Scientist: The target is the methylated-DNA-[protein]-cysteine S-methyltransferase DNA binding domain-containing protein from the Microgenomates group.

Target sequence: MTLQEKVYQVVGQVPKGKVTTYGDIGLLIGSKAYRQIGQILHKNKNSQKVPCHRVVFKDGSLSENFGMGGREKQRDKLQTEGVTFINGKVDLAKHLNLVS

Starting minibinder: QKKISEIMSPEDQEKFKAFLKEIEKDFGDDVEEKLISFLKSSNSSNYEEILKLVKERGGADDFIDDAMDELMPEDFFY

The predicted pose of the binder on its target:
């Protein structure tokens, strides 16, 4: 499988109301190419199958340049899904999808 | 395989880390262009050796991810 296919597969499993991080995706697929993982998700044209808005930085902060809607669209999508924020960052204690 | 820390002075490593931090959250695909511009502006005597290392790592994107892992393992924002 390509890096892109592995990334999409992992992100596609993140349930509504949960988030993951670029770092945790890398851990799951055995890749340290975290910036390239971000590039793959930012270029994603199929948000219905791959919920890239559920991917955040390790401190819970959002991308400034998320897809076509920016940080505010990502926040709006996550809030609609029940994700809560503390000081502008996702409350990771509640919403981080566990890696096992 | 040569490490970046073996071919850059401590001063050049700090400049390079600052460059890496500038692009850490930038998911654009113009990173090779930015890297070449940085290397030229830094006036590094090891420019050609760095370019060889970039090729050996499989290109600029792979080199940048390797550099972040080598030089900034605890500072990653991801």
């Amino acid at each position: 499988m390509t890096l892109q296919e592995k990334v999409y597969q992992v992100v596609g499993q993140v349930p509504k109301g949960k988030v993951t991080t670029y770092g945790d995706i890398g851990l799951l697929i055995g890749s340290k190419a975290y910036r390239q993982i971000g590039q793959i998700l930012h270029k994603n044209k199929n948000s219905q199958k791959v919920p890239c808005h559920r991917v955040v930085f390790k401190d819970g902060s959002l991308s400034e340049n998320f897809g076509m809607g920016g940080r505010e669209k990502q926040r709006d999508k996550l809030q609609t899904e029940g994700v809560t924020f503390i000081n502008g960052k996702v409350d990771l204690a509640k919403h981080l999808n566990l890696v096992s | 395989q040569k490490k970046i820390s073996e071919i850059m002075s401590p001063e050049d490593q700090e400049k390079f880390k600052a460059f890496l931090k500038e692009i850490e959250k930038d998911f654009g695909d113009d990173v090779e262009e930015k890297l070449i511009s940085f290397l030229k502006s830094s006036n590094s005597s090891n420019y050609e050796e760095i370019l060889k290392l970039v090729k050996e790592r499989g290109g600029a994107d792979d080199f940048i991810d390797d550099a972040m892992d080598e030089l900034m393992p605890e500072d990653f924002f991801y």

All structures and binding outcomes here are computed, not measured.

What happens with F27N in the binder?

Colleague: F27 sits in a loop and rests against target Y22, R35, G38, Q39, H42 and F57. With asparagine, predicted binding is weaker than for the starting design. The variant cannot be placed reliably on the target, probably because a small amide cannot cover the surface that the ring does.

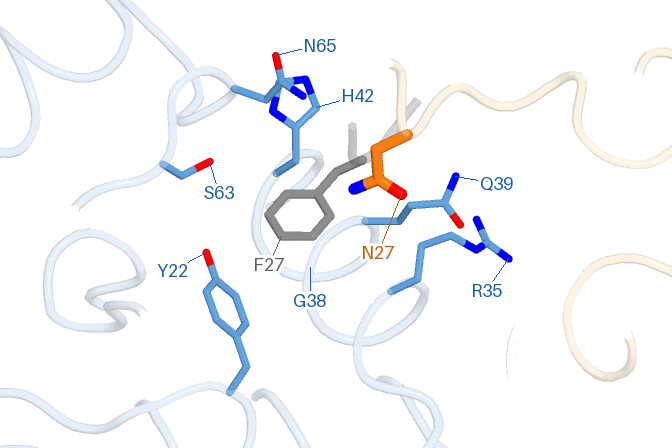
F27N near target Y22, R35 and H42, with the old side chain gray, the new one orange and target residues blue. In every panel, a dashed line is a polar contact in that particular model; only those that persist from model to model count as bonds in the text.

Scientist: What about D61S, in the binder's fourth helix?

Colleague: D61 forms a salt bridge with target R35 and touches Q36. Serine is strongly disfavored by the calculation, and no dependable binding arrangement emerges. A short, neutral side chain may be unable to hold that arginine.

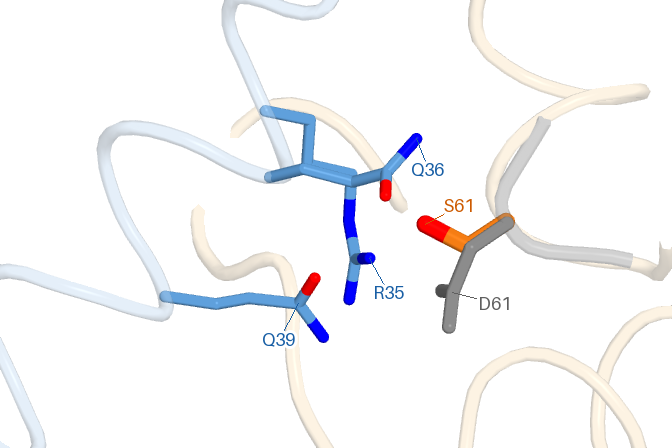
D61S laid onto the earlier design's pose, beside target R35, Q36 and Q39.

Scientist: How do V31Q and D69Y fare together?

Colleague: V31, in the second helix, lies against target R35, while D69, in the fourth, pairs with target K32. The variant comes out behind in the prediction, with its placement uncertain. Losing either the nonpolar contact or the salt bridge could be responsible.

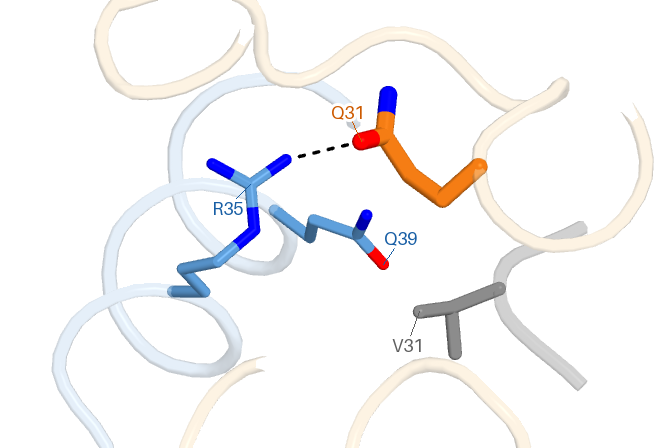
V31Q with target R35 and Q39.

Scientist: And F27E with F76W?

Colleague: These replace the ring lying between target Y22, R35 and their neighbors, and a ring in the binder's tail that touches target Y34. Predicted binding is much weaker, and the complex is poorly defined. A carboxylate plausibly suits the F27 site badly, though the bulkier tryptophan may contribute.

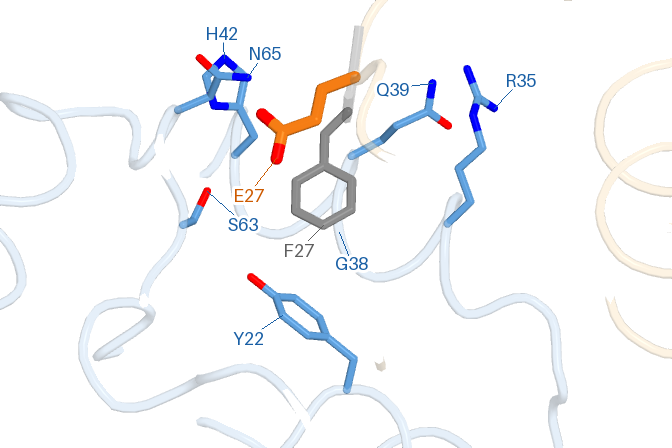
F27E among target Y22, R35, G38, Q39 and H42.

Scientist: Suppose F27D is paired with G28N.

Colleague: Next to F27 and its broad contact, G28 hydrogen-bonds through its backbone to target R35 and Q39. This pair is predicted to be deleterious. There is no trustworthy model of the new contacts, but the ring is gone, and replacing glycine may also restrict the loop's shape.

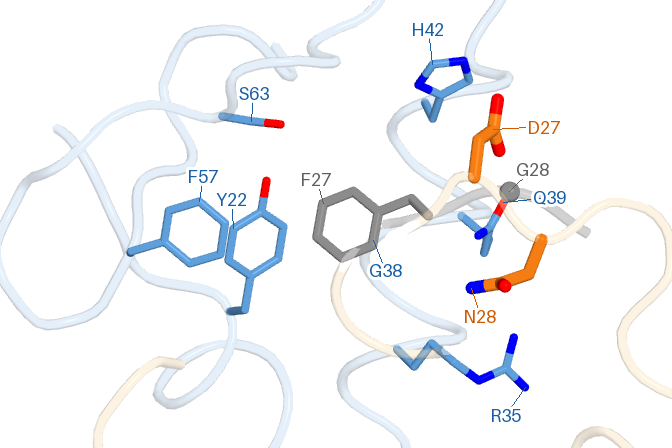
F27D and G28N near target Y22, R35, Q39 and F57.

Scientist: What does F76I do alone?

Colleague: It removes the tail ring that leans on target Y34. The edit is predicted to be neutral and is not kept. Isoleucine only grazes target K58, which suggests that this position's contact with Y34 is dispensable.

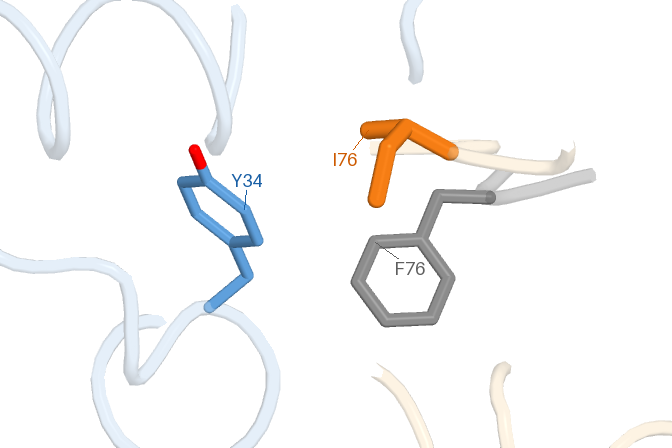
F76I beside target Y34.

Scientist: How about I23Y with V31H?

Colleague: Both original residues meet target R35: I23, in the first helix, through a backbone hydrogen bond, and V31 through packing. The variant is inferior by the score and has no well-defined position on the target. Two larger rings might crowd the space around the arginine.

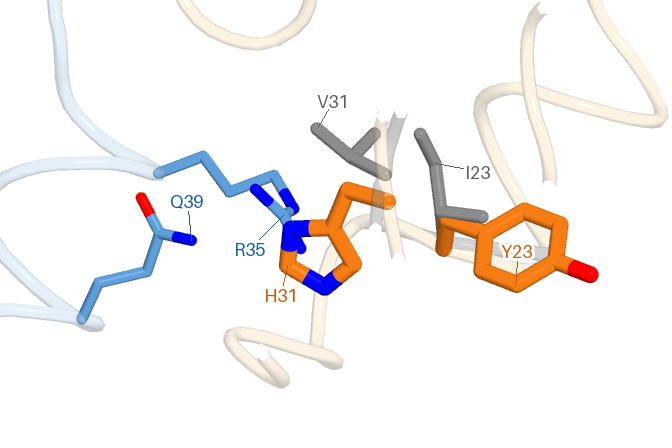
I23Y and V31H laid onto the earlier design's pose, with target R35 and Q39.

Scientist: What if the edit is D61N?

Colleague: That turns the aspartate bridging to target R35 and touching Q36 into an amide. It comes out far behind in the prediction, without a reliable bound structure. Since the size hardly changes, the charge appears to matter in this sequence.

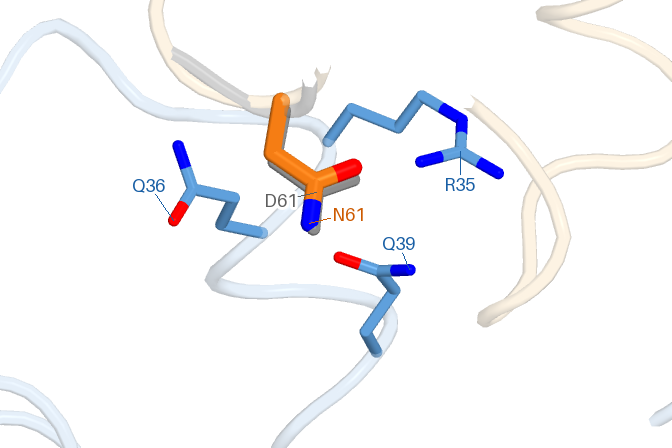
D61N laid onto the earlier design's pose, near target R35, Q36 and Q39.

Scientist: And F76A plus F77R, in the tail?

Colleague: F76 touches target Y34, while F77 lies against target F57 and D59 and shares a backbone hydrogen bond with K58. The calculation heavily disfavors the pair and leaves its contacts unresolved. Removing both rings may loosen the tail, or arginine may sit poorly near target K58.

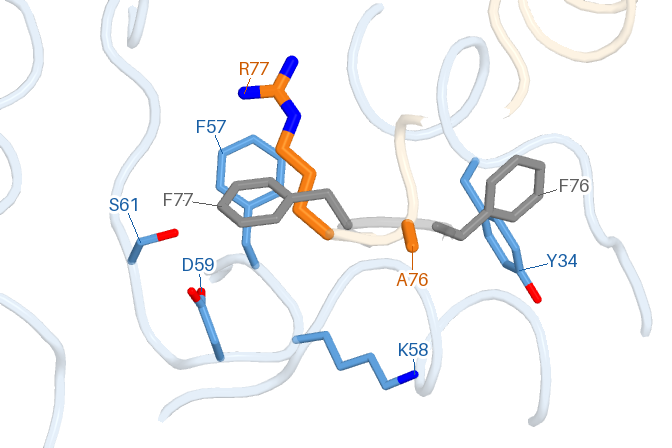
F76A and F77R with target Y34, F57, K58 and D59.

Scientist: What comes of K25R with D61E?

Colleague: Loop residue K25 rests on target F57, and D61 pairs with target R35. Predicted binding is about the same, so the start remains the best design so far. R25 still meets F57, and E61 keeps the salt bridge and the contact with target Q36 while adding a hydrogen bond to Q39. Preserving both charges probably explains the tolerance.

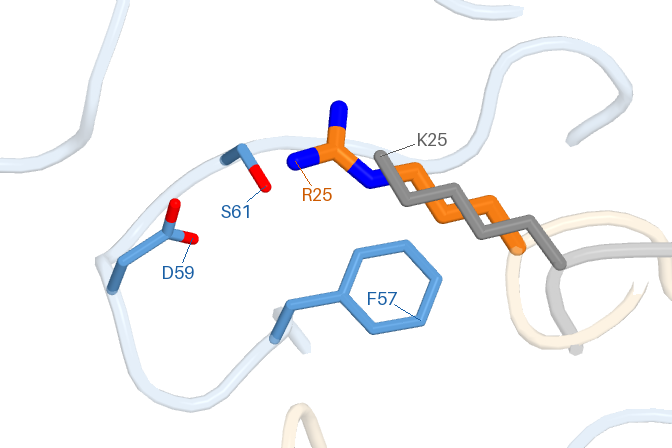
K25R near target F57, D59 and S61.

Scientist: How does F77N do by itself?

Colleague: It replaces the ring against target F57 and D59, where the backbone bonds to K58. The edit is predicted to be beneficial, and this becomes the best design so far. N77 keeps the K58 bond and the D59 contact but leaves F57. Elsewhere, binder K25 gains a salt bridge with target D59, and binder Y78 gains a backbone hydrogen bond with target Y22. The smaller, polar residue may let the loop and tail settle more closely.

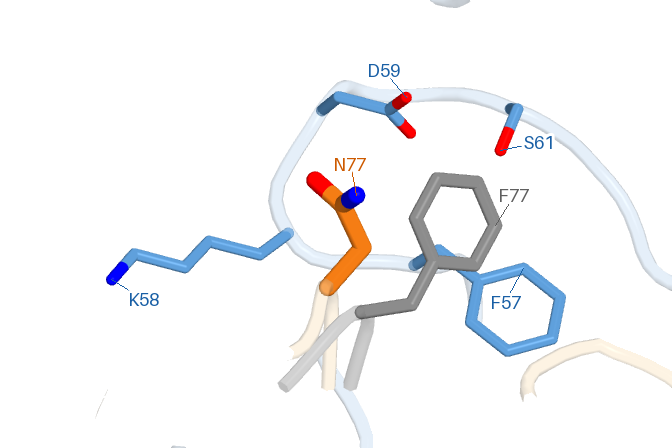
F77N beside target F57, K58, D59 and S61.

Scientist: With N77 carried forward, what about F27S and D65K?

Colleague: F27 now covers target Y22, R35, G38 and F57. D65, in the fourth helix, hydrogen-bonds to the backbone of target Y34, R35 and Q36. The variant is far inferior by the score, and its binding mode is unclear. Aspartate probably caps the exposed backbone NH groups at the start of that target helix, which lysine cannot do, but the lost ring could matter as much.

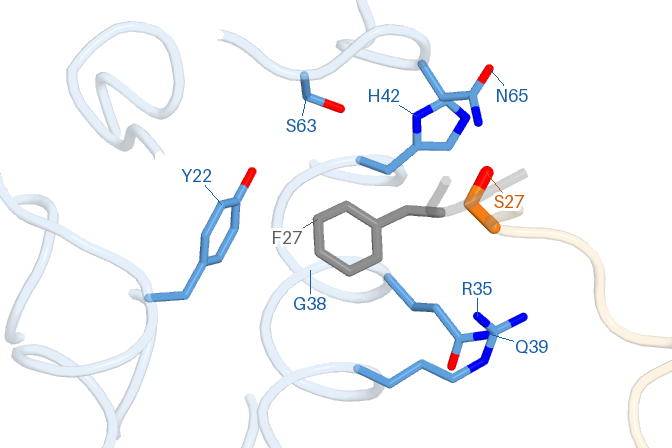
F27S among target Y22, R35, G38, Q39 and N65.

Scientist: And F27M combined with D61F?

Colleague: These replace the same loop ring and the salt bridge to target R35. Predicted binding is weaker. M27 still reaches target Y22, R35 and F57 and also engages S63, while F61 lies against target Q39 instead of R35. Methionine seems a partial substitute for the ring, and phenylalanine offers the arginine no polar partner, so either edit could carry the cost.

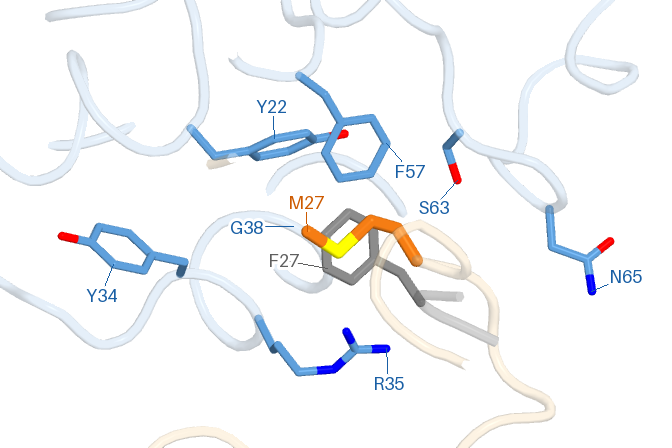
F27M with target Y22, R35, F57 and S63.

Scientist: What do M68Q and D69E do in the fourth helix?

Colleague: M68 lies along target R35, and D69 pairs with target K32. The variant comes out level in the prediction and is not carried forward. E69 preserves the salt bridge, while Q68 only brushes R35, suggesting some latitude at this end of the helix.

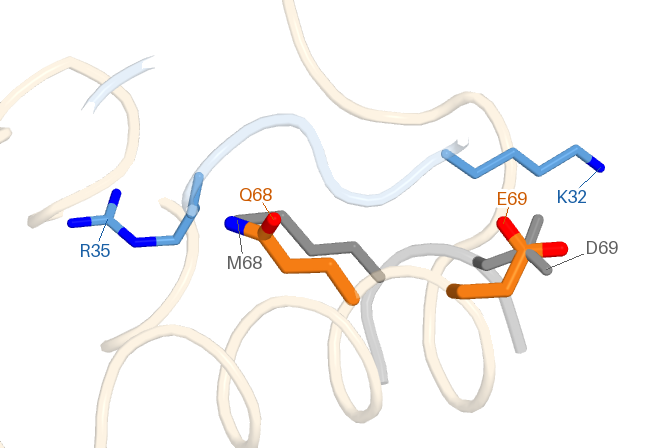
M68Q and D69E beside target K32 and R35.

Scientist: How about D61N together with D62G?

Colleague: D61 has its salt bridge to target R35, and D62 hydrogen-bonds to target Q36. The pair is favored by the calculation, and both edits join N77 in the best design so far. N61 lies against R35 and hydrogen-bonds to it, while G62 has almost no contact with Q36. D61N alone is strongly disfavored in the starting design, so its effect seems to depend on G62, N77 or both. The contacts do not explain the gain.

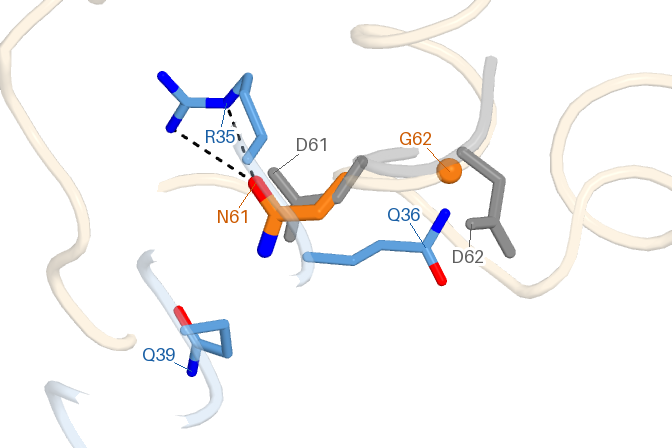
D61N and D62G near target R35, Q36 and Q39.

Scientist: From there, what happens with G62E and N77P?

Colleague: G62 just skims target Q36, while N77 touches target D59 and bonds to the backbone of K58. This variant is predicted to be highly deleterious, with no credible placement. Proline lacks a backbone NH and could disrupt the tail's pairing, although glutamate at 62 may also interfere.

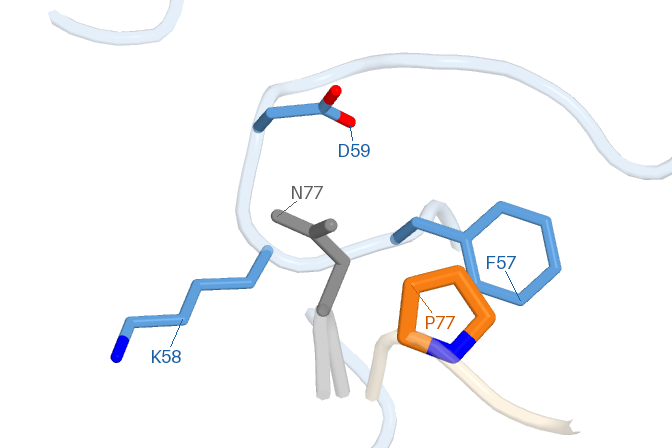
N77P with target F57, K58 and D59.

Scientist: And K25H?

Colleague: Here K25 rests on target F57, forms a salt bridge with D59, and hydrogen-bonds to S61 and the backbone of E64. Histidine comes out behind in the prediction. It keeps the F57 and E64 contacts but loses D59 and S61, probably because it is shorter and mostly uncharged. New hydrogen bonds from binder N77 to target K58 and D59 apparently do not compensate.

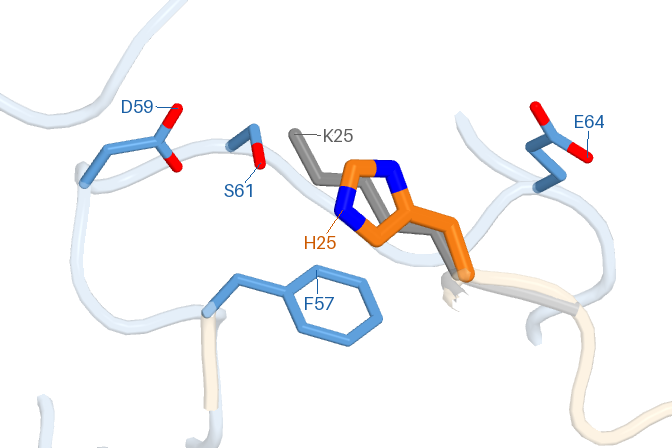
K25H among target F57, D59, S61 and E64.

Scientist: Which design is best overall?

Colleague: The one carrying D61N, D62G and F77N. Its predicted binding is much stronger than the start's, and its interface is modelled with confidence.

Its sequence is: QKKISEIMSPEDQEKFKAFLKEIEKDFGDDVEEKLISFLKSSNSSNYEEILKLVKERGGANGFIDDAMDELMPEDFNY

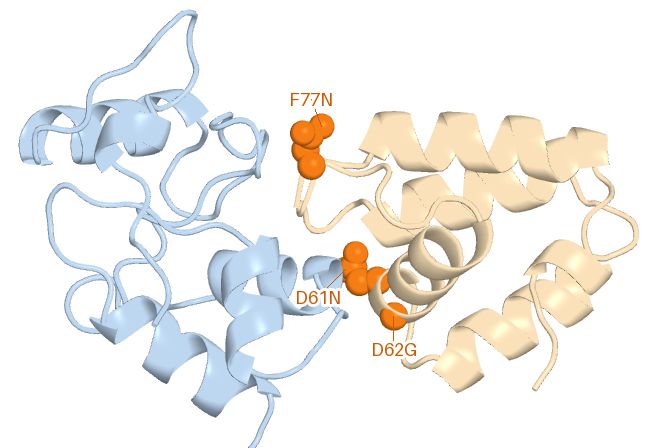
The whole final complex, with the target pale blue, the binder pale orange and side chains that differ from the start as orange spheres.

Scientist: So what does this target want from a binder?

Colleague: The predictions favor surrounding target R35. Binder I23, E24 and D26 offer it backbone hydrogen bonds, I64 and M68 provide packing, and N61 and Y78 add further hydrogen bonds. Position 61 suits a polar partner for that arginine: aspartate or glutamate, or asparagine in the company of G62 and N77.

They also favor phenylalanine at binder 27 against target Y22 and F57, and a long, positive side chain at 25 near target D59. Aspartate at 65 meets the target helix's backbone, and an acid at 69 can pair with target K32, though neither is varied alone. In the tail, asparagine is preferred at 77, isoleucine is tolerated at 76, and the unedited Y78 lies against target Y22, Y34 and F57.

The predictions argue against small polar or acidic residues at binder 27, serine at 61 and histidine at 25. From combined edits only, they also caution against larger polar residues at 31, lysine at 65, and proline or arginine at 77.